Mutating a minibinder against a plant dirigent protein

Target, a dirigent protein from Magnoliopsida: MAKIFFPKFLLLSLTTFIFITTKTHSFIKPISPTNLGLHKPQKLSHLRFFFHDIIGGKNQTAVRVAASPTTEKSPTGFGAVVMMDDPLTEEPESDSKIVGRAQGIYASASQTEVGFLMVLNFAFTTGKYNGSVLSVLGRNKVDSAVREMPIVGGSGLFRFASGYAQASTHSIIGLEAIVEYNVYVFHY

Starting binder: MSEELAERLEEVIELLEEIIEEAGLSGDEEIEEALERIKEFSRKVAKNGGKSILFWRLYQMLSDLAALLGMDVDEASDYAFEVVKELRR

Here is the predicted structure of the unmutated complex.
């Protein structure tokens, strides 16, 4: 009994030490979803706004920041990268209420079609969602009547957001393209 | 400003005007407005040497006009693409 008792006590002591040591050295810890409000039902929201892309002139909002040596010979402008900071408005008119900005890049990413890689954030500046963001990483084939792109996430009140955006061109007048966005997003 | 590009743009505009007239669509407000926007933008394309970003806009405007004239949307976009491709050499 004493010999068996002593080995069992030593084994328990080693097991406890190992368990305590491993718990204190991880950069990743499980947490309860409740701590982030994930026990609440998701909401489905529909956002509608108008995106204003101005490619030249004194009010320019989009500027080419990169190109390939062969971009200007490409029939699609393949390899060109444009940086944008485009206002989002409630109505198509440029003087209607601004609700946010679309900030990011679009790049000609097809050698055979006019199709853009869109990497951008809808950064909202009004209402309940002021300071919240929805992020897009998607493909925009501009010759389609409606272009669908995923919402890959969000921040602020849109944390854990997922959904899709549908873009359709409202008008092209001079150097300004106005694009209607209809965004459907699950969020908490 | 490229004189060749300006001449090619004028030829495209004249062809569009002939198509609109033959279709009996002269005086249609939406079509005439779309054509006028293309004409104004074409002057910017010719003046600025035909940079790719300007041709993307011209492509969209031409595709939209072709659809207004009765082309199927996919055919309109294919036609507009070939026109812009020829304008760029």
């Amino acid at each position: 009994m004493a010999k068996i008792f002593f080995p069992k006590f030593l084994l328990l002591s080693l097991t406890t030490f190992i368990f305590i040591t491993t718990k204190t050295h991880s950069f990743i810890k499980p947490i309860s979803p409740t701590n982030l409000g994930l026990h609440k039902p998701q909401k489905l929201s529909h956002l509608r706004f108008f995106f204003h892309d101005i490619i030249g002139g004194k009010n320019q909002t989009a500027v080419r920041v990169a190109a390939s040596p062969t971009t200007e010979k490409s029939p699609t402008g393949f390899g060109a990268v444009v940086m944008m900071d485009d206002p989002l408005t409630e109505e198509p008119e440029s003087d209607s209420k601004i609700v946010g900005r679309a900030q990011g890049i679009y790049a000609s990413a097809s050698q055979t079609e006019v199709g853009f890689l869109m990497v951008l954030n809808f950064a909202f500046t009004t209402g309940k969602y002021n300071g919240s963001v929805l992020s897009v990483l998607g493909r925009n084939k501009v010759d389609s009547a409606v272009r669908e792109m995923p919402i890959v996430g969000g921040s602020g009140l849109f944390r854990f957001a997922s959904g899709y955006a549908q873009a359709s061109t409202h008008s092209i007048i001079g150097l300004e393209a106005i694009v209607e966005y209809n965004v459907y997003v699950f969020h908490y | 400003m490229s004189e060749e590009l300006a001449e090619r743009l004028e030829e495209v505009i004249e062809l569009l005007e002939e198509i609109i007239e033959e279709a009996g669509l002269s005086g249609d407000e939406e079509i005439e407005e779309a054509l006028e926007r293309i004409k104004e933008f074409s002057r910017k394309v010719a003046k600025n040497g035909g940079k790719s970003i300007l041709f993307w806009r011209l492509y969209q405007m031409l595709s939209d006009l072709a659809a207004l004239l009765g082309m199927d949307v996919d055919e309109a976009s294919d036609y507009a693409f070939e026109v812009v491709k020829e304008l760029r050499r």

The target site combines nonpolar strand and loop residues, including Ile55, Val82, Val114, Phe116, Val142 and Ile172, with the acidic Asp53, Glu72 and Asp143. The 89-residue binder lays helix 3 across it, with Trp56 among the nonpolar side chains and Arg57 paired with target Asp53. Helices 2 and 4 reach neighboring parts of the site.

All structures and binding effects here are computed estimates, untested by experiment. Each round mutates the best design so far, and residues belong to the binder unless identified as the target's.

Problem 1. How does Lys51→Glu/Tyr59→Phe/Ala67→Asn affect the starting design?

Solution. Predicted binding is improved, and all three mutations are carried forward. On helix 3, Phe59 gives up tyrosine's hydrogen bond to target Asp143 but still rests against target Val114, Val142 and Asp143, suggesting that the hydroxyl is dispensable. Loop position 51 still grazes target Glu72, and position 67 makes no lasting contact. No single mutation can be credited.

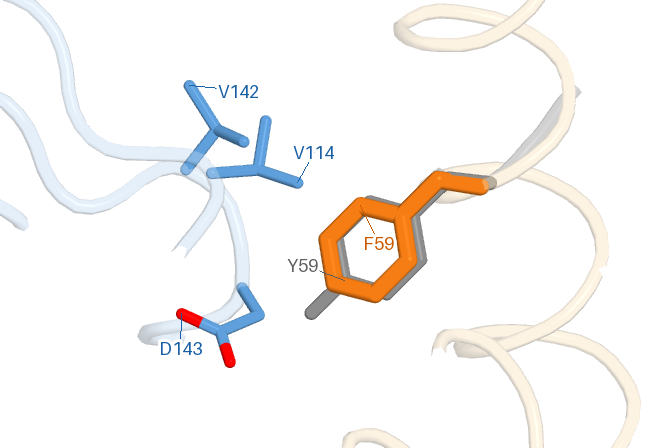
Tyr59→Phe, with the old side chain gray, the new one orange, and target Val114, Val142 and Asp143 blue. Only one of the repeated predictions is pictured each time, with dashes for its possible hydrogen bonds; a bond that most other predictions lack is treated as absent in the text.

Problem 2. What follows from Lys44→Arg/Glu51→Asp/Phe59→Val?

Solution. Predicted binding is much weaker. The short Val59 hardly reaches target Val114 and Asp143 and loses target Val142, plausibly leaving that patch uncovered. Asp51 gains a salt bridge to target Arg64 but sits near the like charge of target Glu72. Arg44 preserves the contact with target Leu175.

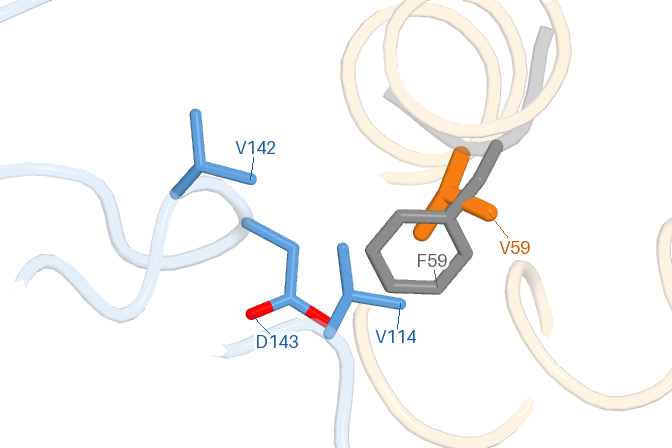
Phe59→Val beside target Val114, Val142 and Asp143.

Problem 3. What does Leu9→Phe/Gln60→Glu do?

Solution. It is predicted to weaken binding greatly. Gln60 on helix 3 lies against target Val142 and Ile172, whereas Glu60 pairs with target Arg64 and the binder sits differently. A charge may be poorly suited to the original nonpolar setting. Position 9, on helix 1, stays off the interface.

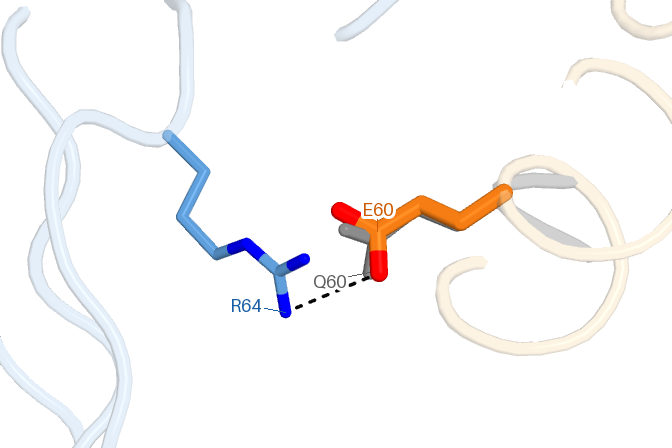
Gln60→Glu with target Arg64, the old binder superimposed on the new pose.

Problem 4. How does Glu51→His/Ser52→Asn/Val73→Tyr fare?

Solution. Predicted binding is sharply reduced. Early in helix 3, Asn52 trades serine's hydrogen bonds with target Glu72 for one to the backbone of target Thr71. Trp56 also loses its hydrogen bond to target Thr76. These disturbances may outweigh the new packing of Tyr73 against target Ser144 and Ala145.

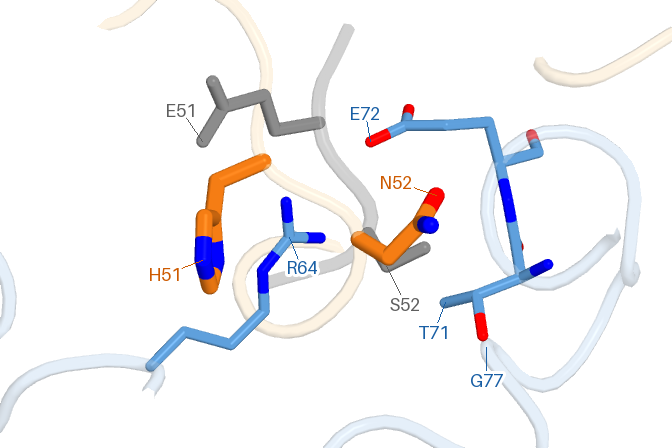
Ser52→Asn/Glu51→His among target Arg64, Thr71, Glu72 and Gly77.

Problem 5. What is the effect of Leu54→Tyr/Gln60→Glu/Ser77→Ile?

Solution. It is computed to be highly unfavorable. The binder cannot be placed reliably, so its new contacts are unknown. Possible causes are the charge at position 60 and the removal of the Ser77 hydroxyl, which links helix 4 to target Asp143.

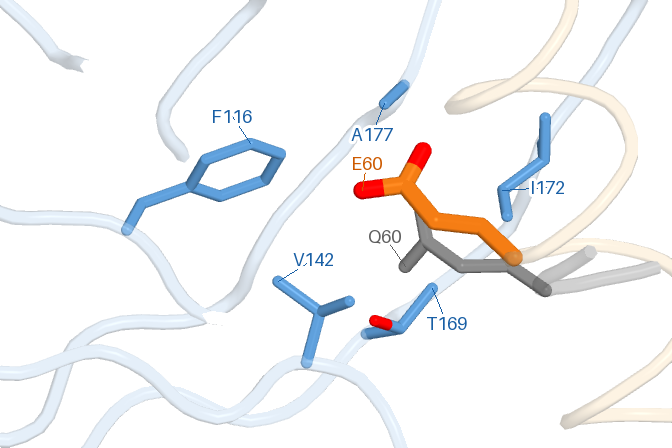
Gln60→Glu with target Phe116, Val142, Thr169, Ile172 and Ala177.

Problem 6. What happens with Glu17→Arg/Ser63→Val/Asp64→Asn?

Solution. Predicted binding is stronger, and this becomes the best design so far. Val63 on helix 3 meets target Asp143, where serine has no lasting contact. Positions 17 and 64 make none before or after, but shedding their negative charges could help near an acidic site. The round does not separate these explanations.

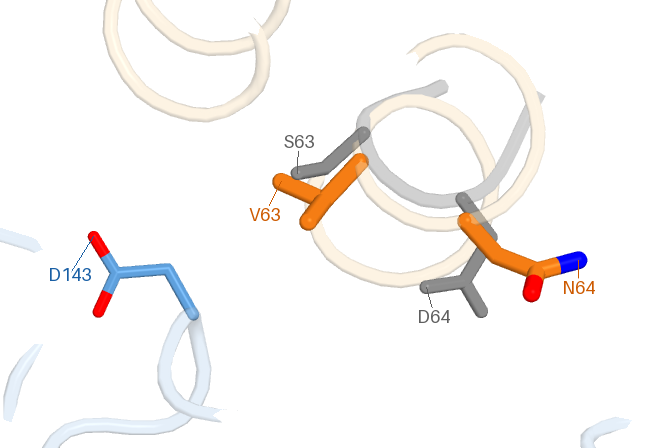
Ser63→Val/Asp64→Asn with target Asp143.

Problem 7. Does Ile19→Gly/Lys39→Glu/Ile53→Leu change the prediction?

Solution. Predicted binding is reduced. Leu53 keeps isoleucine's contacts with target Ile55 and Val82 and adds target Arg64, but Ser52 loses its backbone hydrogen bond to target Glu72. Positions 19 and 39 lie outside the interface, although a flexible glycine could destabilize helix 1.

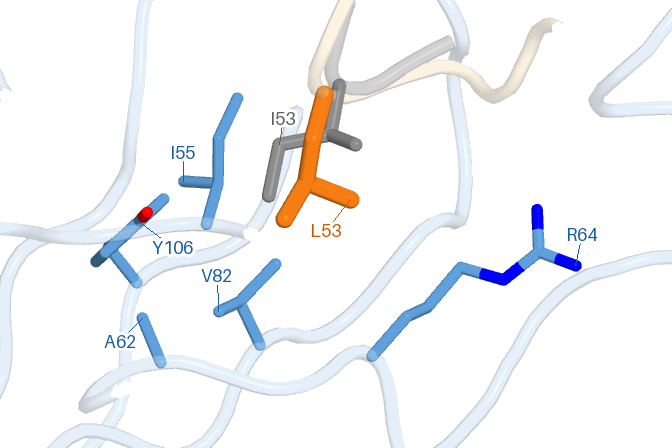
Ile53→Leu amid target Ile55, Arg64, Val82 and Tyr106.

Problem 8. What comes of Arg37→Glu/Glu51→Asp/Arg57→Lys?

Solution. Predicted binding is far weaker, and no dependable model of the complex emerges. Arg57 holds target Asp53 through both a salt bridge and a hydrogen bond to its backbone, an arrangement that lysine's single amino group may not reproduce. Replacing Arg37, which leans on target Ile173, could also contribute.

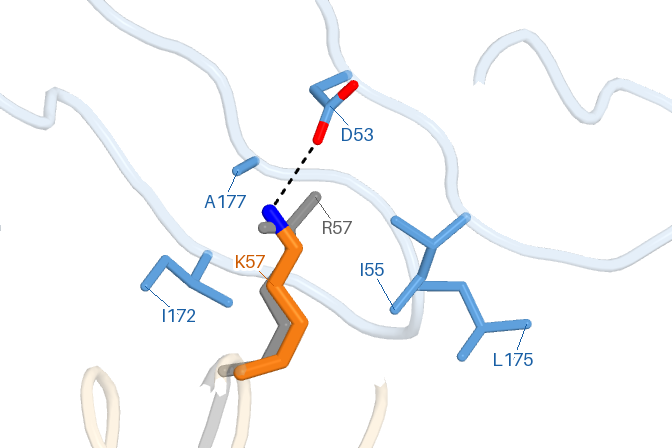
Arg57→Lys with target Asp53, Ile55, Ile172, Leu175 and Ala177.

Problem 9. How does Ser52→Arg/Arg88→Tyr compare with the best design so far?

Solution. The pair is computed to be unfavorable. On helix 4, Tyr88 rests against target Ser74 and Pro75 but forfeits arginine's salt bridge to target Glu72 and its hydrogen bonds to the target backbone. Arg52 bonds to the backbone of target Glu72, apparently too little to replace the original polar network.

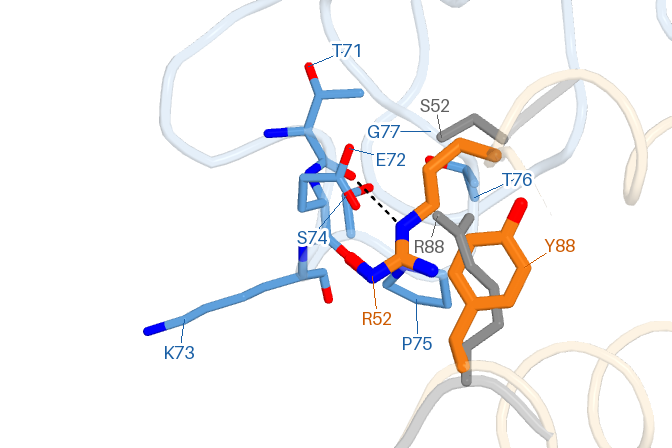
Ser52→Arg/Arg88→Tyr along target residues Thr71 to Gly77.

Problem 10. What does Phe59→Leu/Gln60→Ala bring?

Solution. It is predicted to weaken binding. Leu59 retains target Val114 and Asp143, but Ala60 only brushes target Ile172, and neither reaches target Val142. The smaller side chains probably cover this nonpolar patch less well.

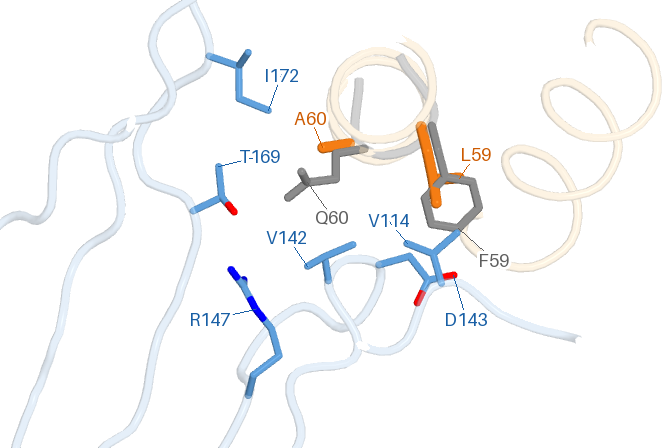
Phe59→Leu/Gln60→Ala with target Val114, Val142, Asp143 and Ile172.

Problem 11. What results from Phe41→Lys/Phe59→Tyr/Gln60→Glu?

Solution. Predicted binding is greatly reduced, with the binder's placement uncertain. The starting design accommodates Tyr59, so suspicion falls more on Glu60 and on Lys41, which replaces a helix 2 ring lying against target Gly174.

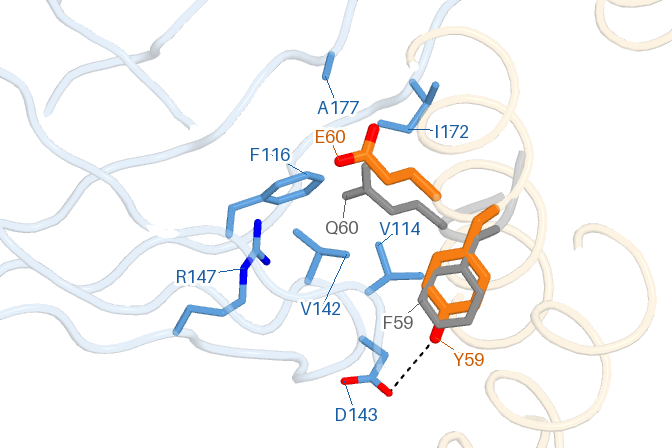
Phe59→Tyr/Gln60→Glu with target Val114, Val142, Asp143 and Ile172.

Problem 12. How does Leu54→Lys/Phe59→His/Phe81→Ile turn out?

Solution. Predicted binding is essentially unchanged, and the mutations are not kept. His59 loses target Val142 but keeps a flat ring against target Val114 and hydrogen-bonds to target Asp143. Ile81 retains target Pro75 while losing target Thr76 and Val114, and Lys54 settles against target Leu175. Gains and losses may cancel.

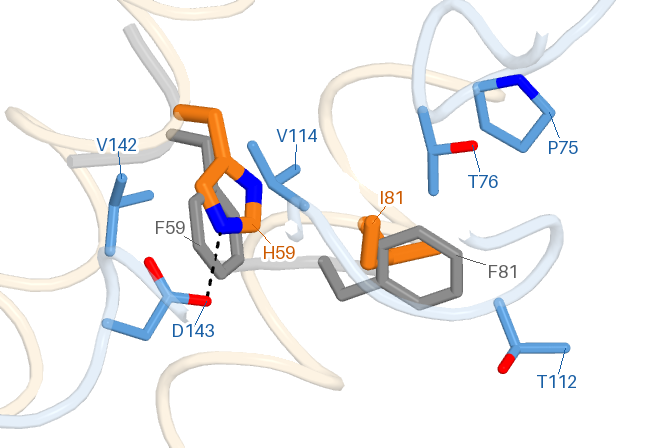
Phe81→Ile/Phe59→His with target Pro75, Thr76, Val114 and Asp143.

Problem 13. What is predicted for Leu54→Glu/Phe59→Ile/Gln60→Lys?

Solution. The set is computed to be strongly unfavorable. The modeled complex is too uncertain to supply contacts. Losing the ring at position 59 and introducing a charge, now positive, at position 60 are both plausible causes.

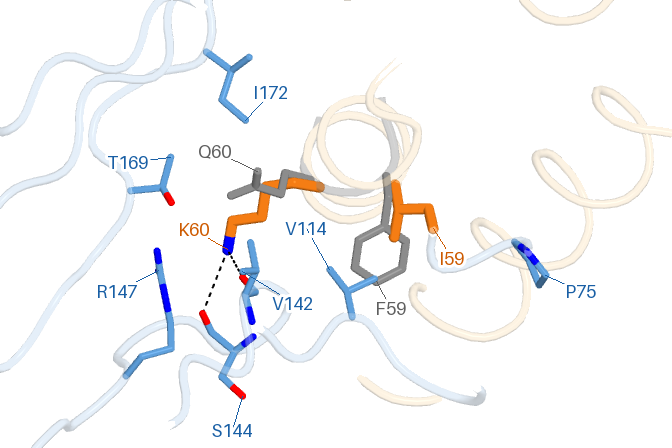
Gln60→Lys/Phe59→Ile with target Val114, Val142, Arg147 and Ile172.

Problem 14. Where does Phe59→Leu/Phe81→Tyr lead?

Solution. Predicted binding is much weaker. Leu59 keeps only target Val114, while Tyr81 on helix 4 loses that same residue but stays against target Pro75 and Thr76. The two phenylalanines seem to enclose this valine better, though the contacts do not fully explain so large a drop.

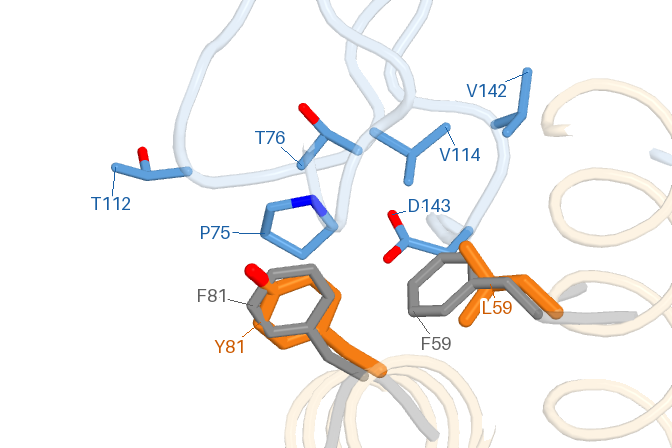
Phe81→Tyr/Phe59→Leu with target Pro75, Thr76, Val114 and Val142.

Problem 15. How does the design respond to Arg37→His/Lys44→His/Ile53→Phe?

Solution. Predicted binding is sharply reduced. The helix 2 histidines maintain contact with target Ile173 and Leu175, and Phe53 adds target Arg64 to isoleucine's partners. However, Trp56 loses its hydrogen bond to target Thr76, and Phe81 leaves target Val114. The bulkier ring may nudge the binder out of position.

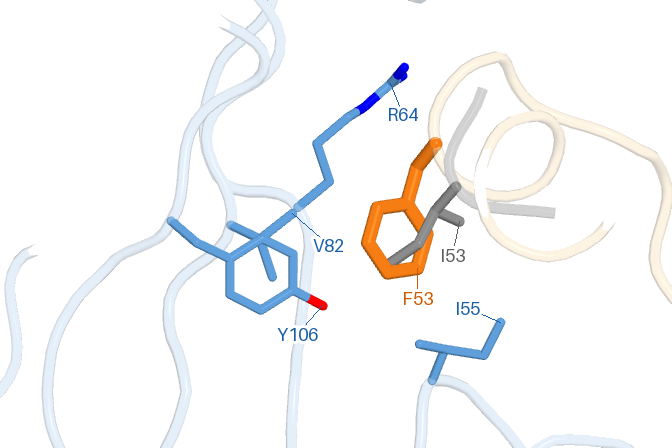
Ile53→Phe among target Ile55, Arg64, Val82 and Tyr106.

Problem 16. What happens with Leu54→Phe/Ala66→Leu?

Solution. The pair is predicted to strengthen binding and is kept. On helix 3, Phe54 rests against target Ile55, which leucine only skims. Phe41 now meets that residue too, and Arg57 gains a hydrogen bond to the backbone of target Leu175, although Val63 leaves target Asp143. Fuller packing around target Ile55 is a likely reason, but Leu66 could help indirectly from outside the interface.

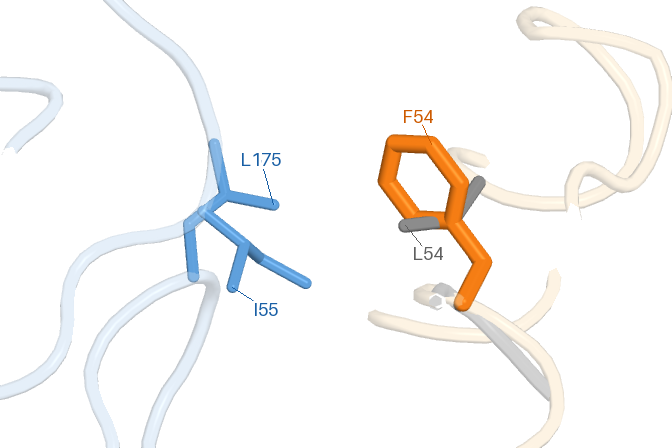
Leu54→Phe beside target Ile55 and Leu175.

The overall best design carries Glu17→Arg/Lys51→Glu/Leu54→Phe/Tyr59→Phe/Ser63→Val/Asp64→Asn/Ala66→Leu/Ala67→Asn. Its predicted binding is far stronger than that of the starting binder, and its interface is modeled with confidence.

Final binder: MSEELAERLEEVIELLREIIEEAGLSGDEEIEEALERIKEFSRKVAKNGGESIFFWRLFQMLVNLLNLLGMDVDEASDYAFEVVKELRR

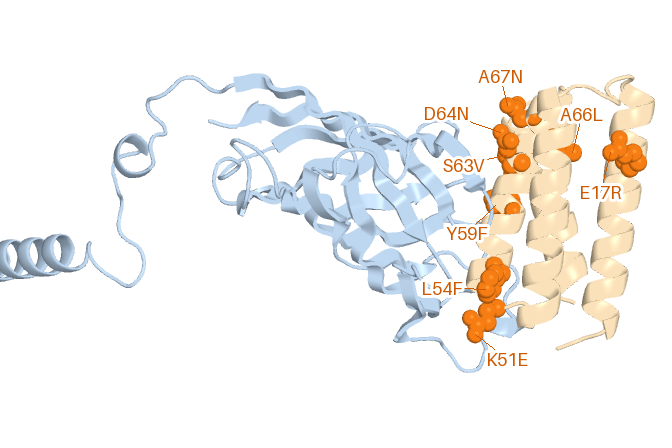
The final complex, with the target pale blue, the binder pale orange and the side chains that differ from the start as orange spheres.

The predictions favor an interface centered on helix 3. Trp56, never mutated here, fits among target Ala80, Val82, Tyr106, Val114 and Phe116, while Arg57 pairs with target Asp53. Beside them, the favored choices are a flat ring at 59, neutral glutamine at 60 against target Val142 and Ile172, and the nonpolar Phe41, Ile53 and Phe54 around target Ile55. At the edges, they favor Ser52 and Arg88 bonding to target Glu72, Ser77 bonding to target Asp143, and Phe81 spanning target Pro75 and Val114.

The predictions disfavor a charge at 60, aliphatic side chains at 59, larger residues at 52, phenylalanine at 53, and replacement of Arg57 or Arg88. Because every round combines mutations, these preferences are inferences, best supported at the repeatedly varied positions 59 and 60.